# Changes to a minibinder against Halomonas L-2,4-diaminobutyric acid acetyltransferase

The target is L-2,4-diaminobutyric acid acetyltransferase from Halomonas.

Target sequence: MSYTYAHPSISDATSIYHLAQRTPQLDRYPEYFYLLWCRDFKKTSLVAKKSEHIAGFIIGYLRPDDPQTLLLWQQAMSKEIINKGIGIKLLYNLTKQCSRKGTRFIEATIDPSNKGAERTLRGISKLFNTQLSKEDIFDENLFSTDHHKEILIRVGPLIEGNLP

Starting binder sequence: MDEDEIFNYYLTENGVKNKEADSENIDEEVMLLDVDIRLDFEDFLKELKKKGASEETLKELKEEFEERIKEVLEAFEKALEEQ

Co-folded model of the target and the binder:
């Protein structure tokens, strides 16, 4: 049985929360955060499901001050899915849907050690025949608590003529 | 993984069959597999460069890879068409 890719509903929030809790490199948020996200930002988010199990998710939003840019907030895959293709399929489908609605860039801030997120964004730049850039955006000194620095990875422009 | 390990992973039940391909959208599945394999190969070349591989060696590996990936993608596409 293949995975399905759909926008989350409020009923998915608990499963998304628990998968995020089990993912070591992600910042931790309370469950209420995911309830609101699944209500308010579902159209910029996707889940991968198999037989009602959430195997992976991406949550994001269009930046209010730059609404042609989709900010990817978190992505996580269940460890039970060893298949390397689900992560890229999630982001590919979300990017395709958003670009058709006018999104021209996707970006994420990531821990530099998060090779999975970087790999997936590299895949998107290849799939859409576009460019990927990296820059330091939040160094460790901006955080009052122990926190890794964040780099910004930005992919675009996403032009309808370059859509796969 | 080295180049042989990359291709063996994607051709075996641990790789290609576990991708749970959608035979109703064969071209998209082939495109996504192509990119997936290339990402692993780029990482392999990056590791070899860190270990001191020459640019000539990297070029030869890229040429071999381009021939081999064509065969893998054609076999994958044919397998999906026959489902």
């Amino acid at each position: 049985m293949s995975y399905t890719y759909a926008h989350p509903s409020i009923s998915d929030a608990t499963s998304i929360y628990h998968l995020a809790q089990r993912t070591p490199q992600l910042d931790r948020y309370p469950e209420y955060f995911y309830l609101l996200w699944c209500r308010d930002f579902k159209k910029t988010s996707l889940v991968a499901k198999k037989s009602e199990h959430i195997a992976g998710f991406i949550i994001g939003y269009l930046r209010p001050d730059d609404p042609q840019t989709l900010l990817l907030w978190q992505q996580a895959m269940s460890k039970e899915i060893i298949n390397k293709g689900i992560g890229i399929k999630l982001l590919y489908n979300l990017t395709k849907q958003c670009s058709r609605k006018g999104t021209r860039f996707i970006e994420a801030t990531i821990d530099p050690s998060n090779k999975g997120a970087e790999r997936t964004l590299r895949g998107i730049s290849k799939l859409f025949n576009t460019q990927l850039s990296k820059e330091d955006i939040f160094d460790e000194n901006l955080f009052s608590t122990d926190h890794h620095k964040e780099i910004l990875i930005r992919v675009g422009p996403l032009i309808e003529g370059n859509l796969p | 993984m080295d180049e042989d390990e990359i291709f063996n992973y994607y051709l075996t039940e641990n790789g290609v069959k576990n991708k749970e391909a959608d035979s109703e959208n064969i071209d998209e599945e082939v495109m996504l597999l192509d990119v997936d394999i290339r990402l692993d190969f780029e990482d392999f070349l990056k590791e070899l460069k860190k270990k001191g591989a020459s640019e000539e060696t990297l070029k030869e590996l890229k040429e071999e890879f381009e021939e081999r990936i064509k065969e893998v993608l054609e076999a994958f596409e044919k397998a999906l068409e026959e489902q």

All structures here, and all judgments of how a change affects binding, come from computation rather than measurement.

## Variant 1: E20F

Problem: What happens when E20, in a binder loop, becomes phenylalanine?

Solution: Predicted affinity is about the same. The glutamate rests against target S2 and Y3 and forms a salt bridge with target K50, whereas phenylalanine only grazes target M1. The glutamate's contacts seem dispensable in this setting, and the starting design remains the baseline.

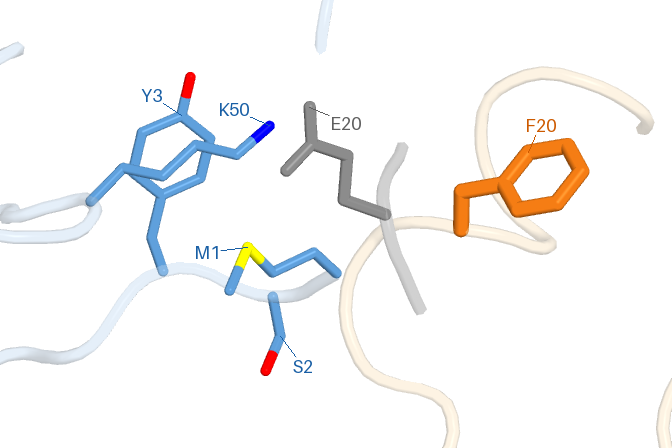
E20F, with the old side chain in gray, the new one in orange, and target M1, S2, Y3 and K50 in blue. Each close-up shows one of several predicted models, with close polar atoms joined by dashes; only those that persist from model to model count as bonds in the text.

## Variant 2: E42G

Problem: How does the binder respond to glycine in place of E42, in its second helix?

Solution: Predicted affinity decreases sharply. E42 forms salt bridges with target R122 and K126, and the variant cannot be placed reliably on the target. Glycine removes the negative charge and tends to loosen helices, so either effect could be responsible.

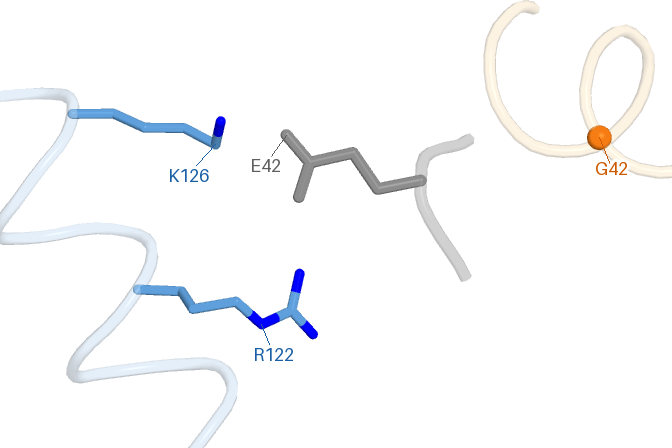
E42G near target R122 and K126, with the variant overlaid on the baseline pose.

## Variant 3: K19F

Problem: What does exchanging the binder's loop residue K19 for phenylalanine do?

Solution: Predicted affinity is much higher. Lysine hardly reaches target G85, while the ring lies against both G85 and K89. Target K84 also gains a backbone hydrogen bond with binder N18 and a salt bridge with binder D36. A flat, uncharged ring probably suits the exposed backbone of a glycine and the hydrocarbon stem of a lysine better than another positive charge does. K19F joins the baseline.

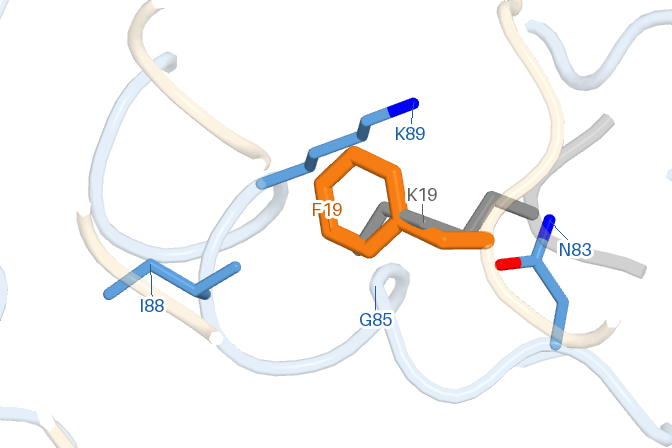
K19F with target N83, G85, I88 and K89.

## Variant 4: M31V

Problem: How does valine compare with methionine at position 31 of the binder's second helix?

Solution: The variant underperforms the K19F baseline by a wide margin in silico. Methionine nestles against target Y92, L127 and P164, but valine makes only glancing contact with L127. Although hydrophobic, it appears too short to span this patch.

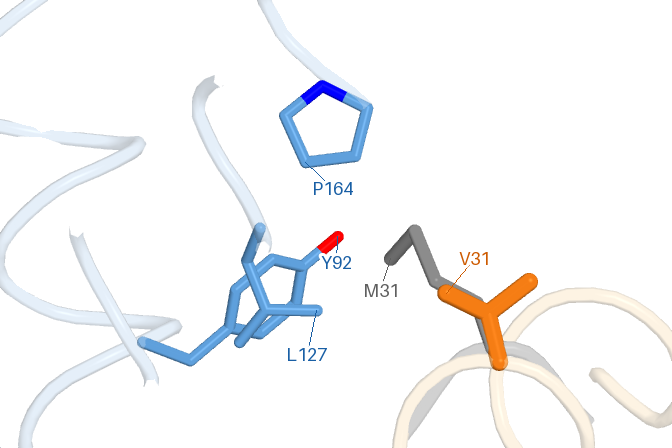
M31V with target Y92, L127 and P164.

## Variant 5: E77K

Problem: What follows from reversing the charge of E77, in the binder's third helix, with lysine?

Solution: Predicted affinity is essentially unchanged. Neither side chain has a lasting contact with the target, which probably explains why the charge matters so little. The change is not kept.

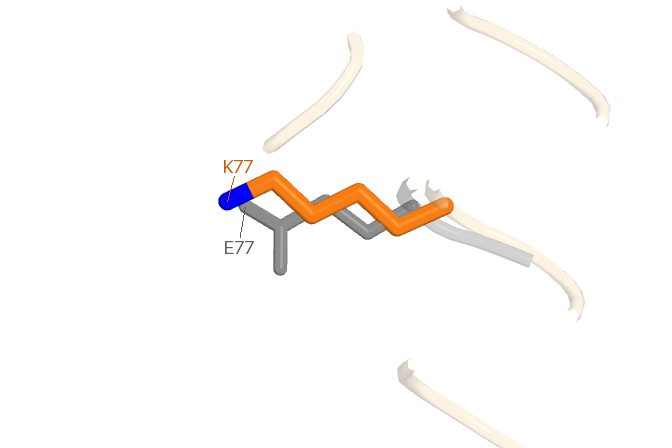
E77K, with no target residue near enough to show.

## Variant 6: L32H

Problem: What is the effect of histidine in place of L32, in the binder's second helix?

Solution: Predicted affinity is far lower. Leucine sits among target K89, Y92 and L127. No dependable pose emerges for the variant, so its contacts are unknown, but a polar ring is plausibly a poor match for this largely nonpolar surface.

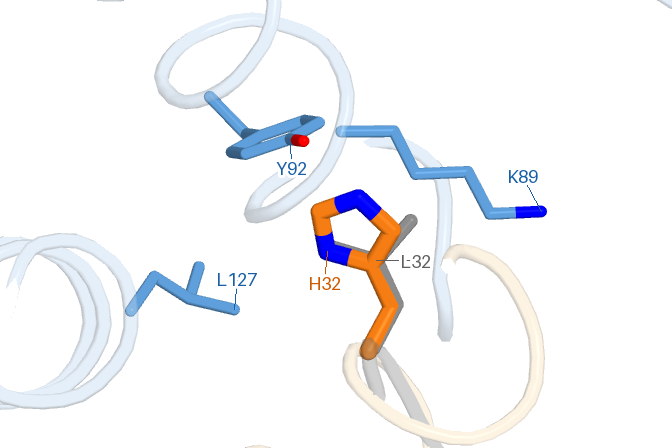
L32H near target K89, Y92 and L127, with the variant superimposed on the baseline pose.

## Variant 7: L39W

Problem: How does the design fare when L39, farther along the same binder helix, becomes tryptophan?

Solution: There is a large decrease in predicted affinity. Leucine fits against target R119, R122, G123 and K126. Tryptophan instead meets target I88, R119 and T120, with a backbone hydrogen bond to R119. Binder D43 gains a salt bridge to that arginine, but binder D36 loses its backbone hydrogen bond to it, and binder V35 leaves target G123 and K126. The bulky ring seems to unseat its neighbors.

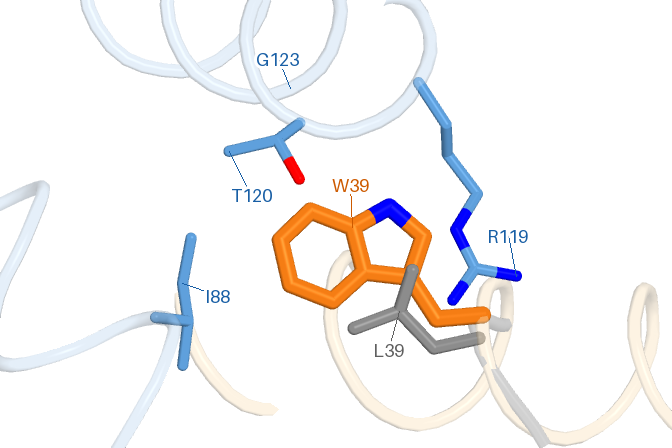
L39W with target I88, R119, T120 and G123, the old binder overlaid on the new pose.

## Variant 8: K46W

Problem: What happens when tryptophan replaces K46 in the binder's second helix?

Solution: Predicted affinity increases. The lysine holds a positive charge close to target R122, while tryptophan makes no persistent target contact. Relief of repulsion is therefore a likelier cause than packing by the ring. Elsewhere, binder E20 gains a backbone hydrogen bond to target N83. The baseline becomes K19F+K46W.

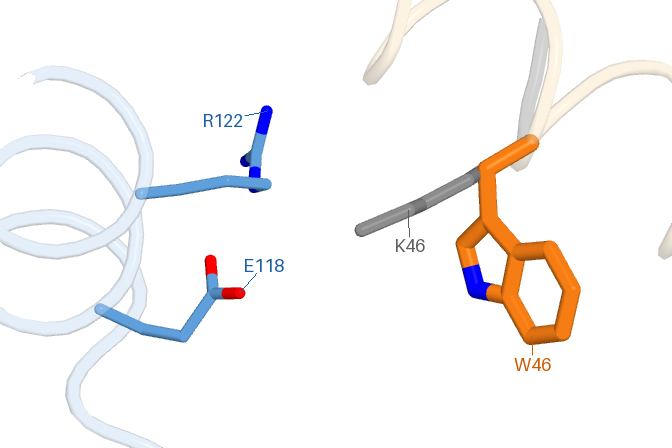
K46W with target E118 and R122.

## Variant 9: E28Y

Problem: How does tyrosine perform in place of E28, in the binder's second helix?

Solution: It underperforms in silico. Glutamate lies against target Y92, hydrogen bonds to it, and forms a salt bridge with target K96. Tyrosine still touches Y92 but trades those polar links for a hydrogen bond to target N93, apparently a poor exchange. Binder N18 also loses its bond to target K84, and binder E20 leaves target N83 while gaining contact with Y3.

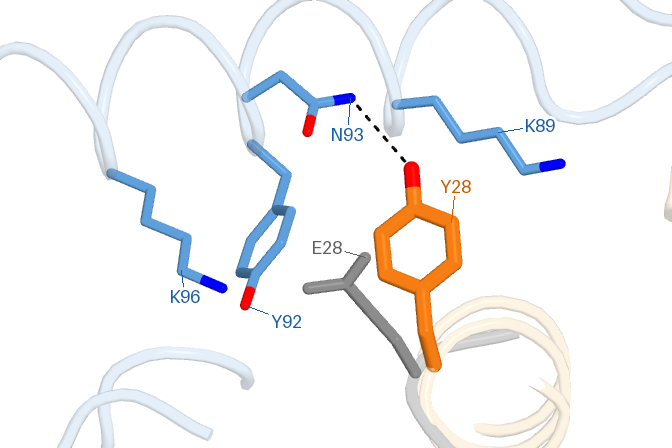
E28Y with target K89, Y92, N93 and K96.

## Variant 10: F19N

Problem: What comes of changing the binder's loop residue F19 to asparagine?

Solution: Predicted affinity decreases. Packing against target G85 and K89 gives way to a backbone hydrogen bond with target M1. Binder K17 now touches target N83, but binder N18 and E20 lose links to target K84 and N83, respectively. This suggests that the ring helps position the surrounding residues in a way a small polar group does not.

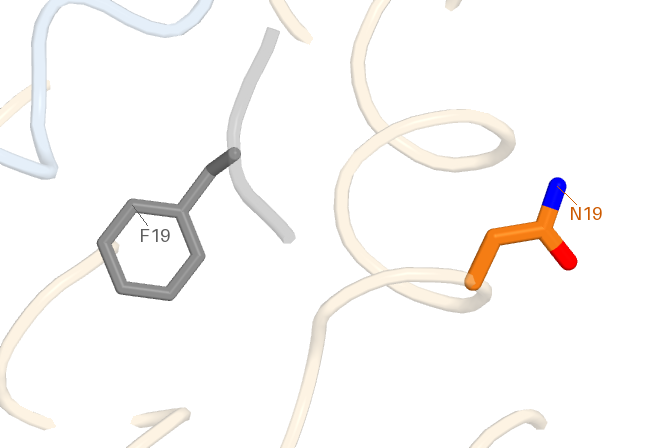
F19N, with the old binder overlaid on the new pose and no target residue near enough to show.

## Variant 11: E28W

Problem: What does tryptophan do in place of the binder's helical E28?

Solution: Predicted affinity is much lower. The ring leans on target K89 and Y92, without the hydrogen bond to Y92 or the salt bridge to K96. The binder shifts, its F19 leaving target G85 and K89 and its L39 gaining a backbone hydrogen bond to target R122. Both aromatics tried here sacrifice the charge pair, and the displacement may explain why tryptophan costs more.

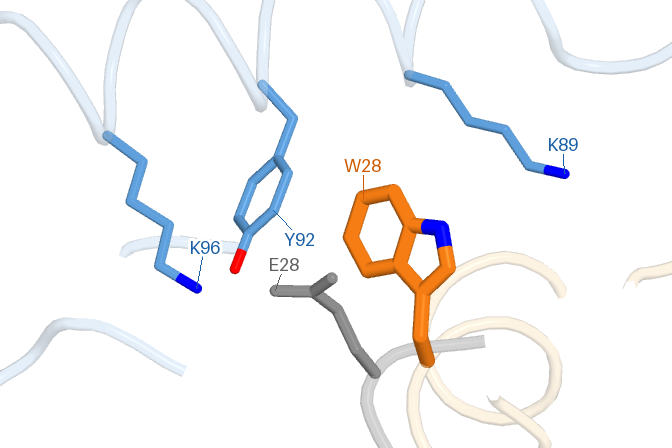
E28W with target K89, Y92 and K96.

## Variant 12: D22Q

Problem: How does glutamine compare with aspartate at binder loop position 22?

Solution: Predicted affinity is lower with glutamine. Aspartate touches target S2, Y3, Y5 and K89, with a hydrogen bond to Y5 and a salt bridge to K89. Glutamine keeps the S2 contact and bonds to the backbone of Y3. Being longer and neutral, it seems less able to tie these target residues together.

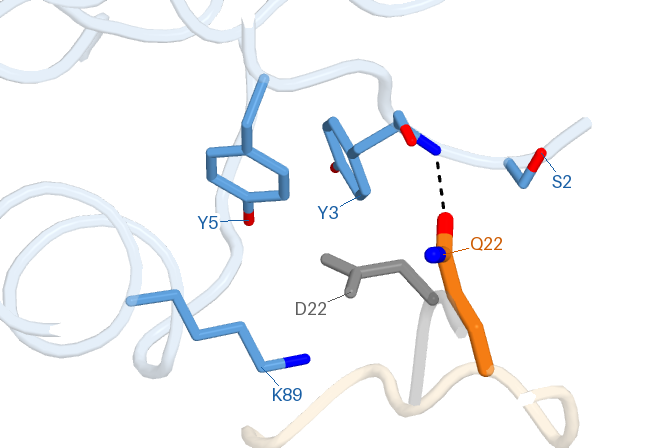
D22Q with target S2, Y3, Y5 and K89.

## Variant 13: N14K

Problem: What results when N14, in the binder's first helix, becomes lysine?

Solution: Predicted affinity holds roughly level. A faint contact with target K84 becomes an equally faint one with N83. Binder N18 loses its backbone bond to target K84 while binder E20 gains one. E20 also swaps links to target K50 and N83 for packing against Y3 and I86. These shifts may cancel out, and the baseline stays K19F+K46W.

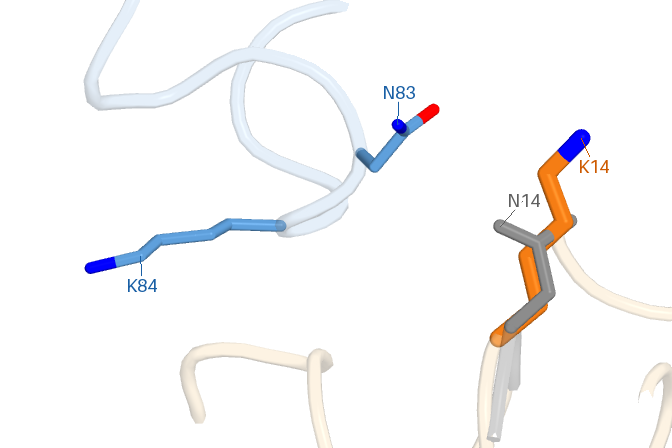
N14K with target N83 and K84.

## Variant 14: E29Y

Problem: What is the effect of tyrosine in place of E29, in the binder's second helix?

Solution: Predicted affinity decreases steeply. Glutamate forms a salt bridge with target K89, whereas tyrosine finds no stable partner. Binder F19 also loses contact with K89, and binder E20 loses bonds to target K50 and N83. The acid may help hold the target's K89 where the binder loop can use it.

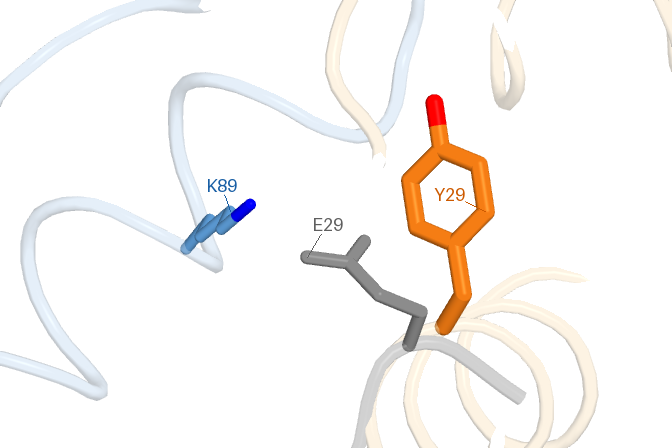
E29Y with target K89.

## Variant 15: E29W

Problem: What if the binder's E29 becomes tryptophan instead?

Solution: This variant underperforms the baseline in silico. The ring settles against target G85 and K89 but cannot form the salt bridge. In the binder loop, F19 trades contact with target K89 for K84, and E20 loses its bridge to target K50. The new packing may offer partial compensation, which would explain a milder loss than with tyrosine.

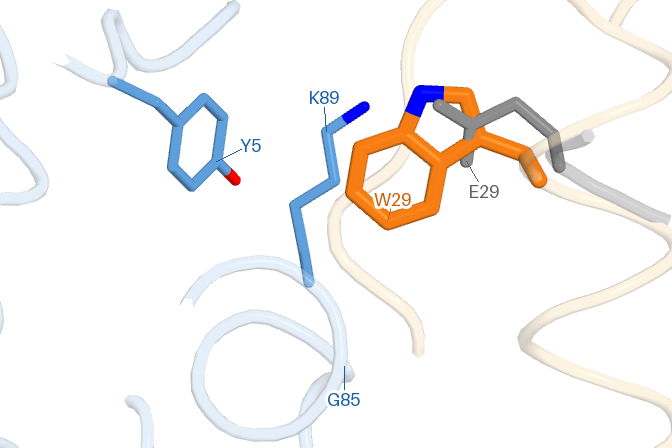
E29W with target Y5, G85 and K89.

## Variant 16: L39P

Problem: How does the binder respond when its helical L39 becomes proline?

Solution: Predicted affinity is far lower. Leucine covers target R119, R122, G123 and K126, while the variant has no trustworthy placement. Proline lacks the backbone amide hydrogen that a helix relies on, so it probably distorts the binding helix as well as removing leucine's packing.

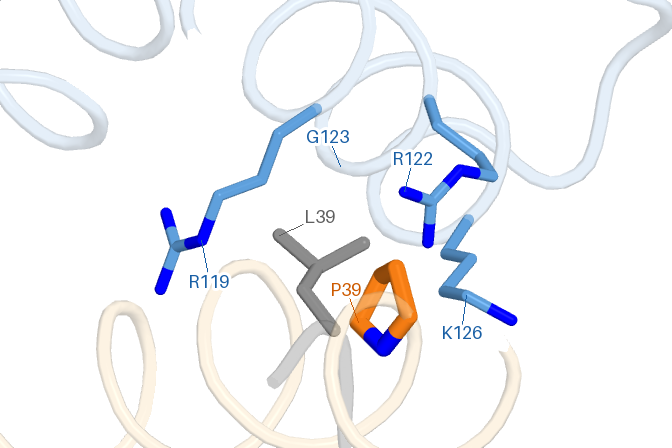
L39P near target R119, R122, G123 and K126, with the variant overlaid on the baseline pose.

## Variant 17: M31I

Problem: What does isoleucine do in place of M31, in the binder's second helix?

Solution: It underperforms heavily in silico. Of methionine's contacts with target Y92, L127 and P164, only a light brush with L127 survives. Binder V35 also loses contact with target K126, and binder D36 loses its backbone bond to target R119. Like valine, isoleucine branches close to the backbone and seems to lack the necessary reach and flexibility.

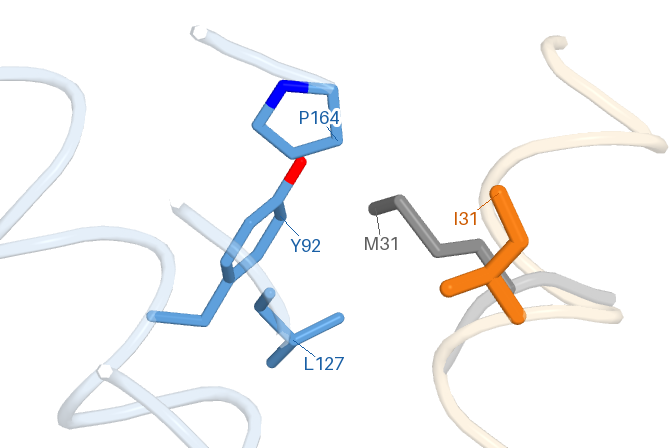
M31I with target Y92, L127 and P164.

## Variant 18: E20F

Problem: What happens when binder loop residue E20 becomes phenylalanine on the K19F+K46W baseline?

Solution: Predicted affinity decreases. Here the glutamate forms a salt bridge with target K50 and hydrogen bonds with target N83 and K89, while phenylalanine merely skims target S2 and K89. Binder D22 also loses its packing with target Y3 and its bonds to Y5 and K89. The same change is neutral in the starting design, so E20 appears to matter once the loop is more closely engaged.

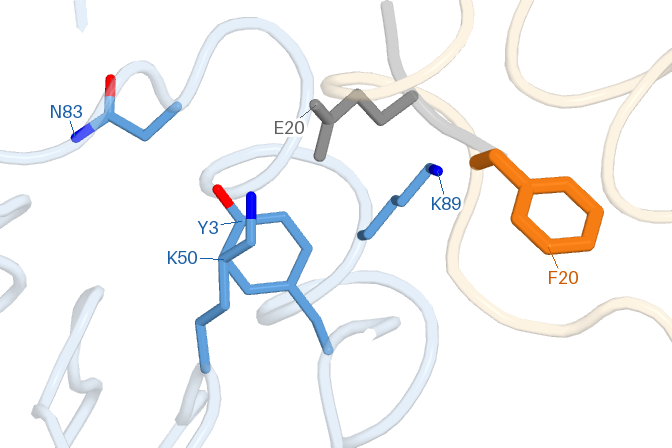
E20F with target Y3, K50, N83 and K89.

## The final design: K19F+K46W

The best design in the series is K19F+K46W. Its predicted affinity is much higher than that of the starting design, and its interface is modelled with confidence.

Final binder sequence: MDEDEIFNYYLTENGVKNFEADSENIDEEVMLLDVDIRLDFEDFLWELKKKGASEETLKELKEEFEERIKEVLEAFEKALEEQ

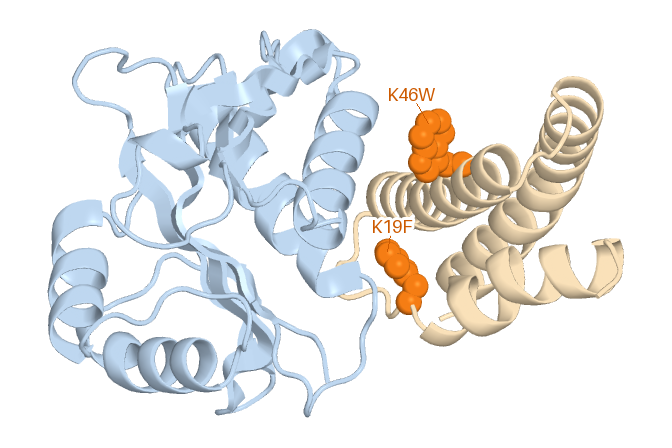
The final complex, with the target in pale blue, the binder in pale orange, and the changed side chains F19 and W46 as orange spheres.

## What this target wants from a binder

The predictions favor a binder helix with a hydrophobic stripe bordered by acids. Binder M31 and L32 cover target Y92 and L127, while binder V35 and L39 lie over target G123 and K126. Position 31 prefers long, flexible methionine to valine or isoleucine, and positions 32 and 39 prefer leucine to the alternatives tried.

Around the stripe, binder E28, E29 and E42 pair with target K96, K89 and the R122 and K126 pair, respectively. Binder D36, D40 and D43 add further salt bridges, though they and V35 are not varied here. In the binder loop, the predictions favor phenylalanine at 19, against target G85 and K89, supported by acids at 20 and 22.

On the binder, the predictions argue against lysine at 19 or 46, aromatic rings at 28 or 29, a polar ring at 32, extra bulk at 39, and glycine or proline at contact positions in the binding helix.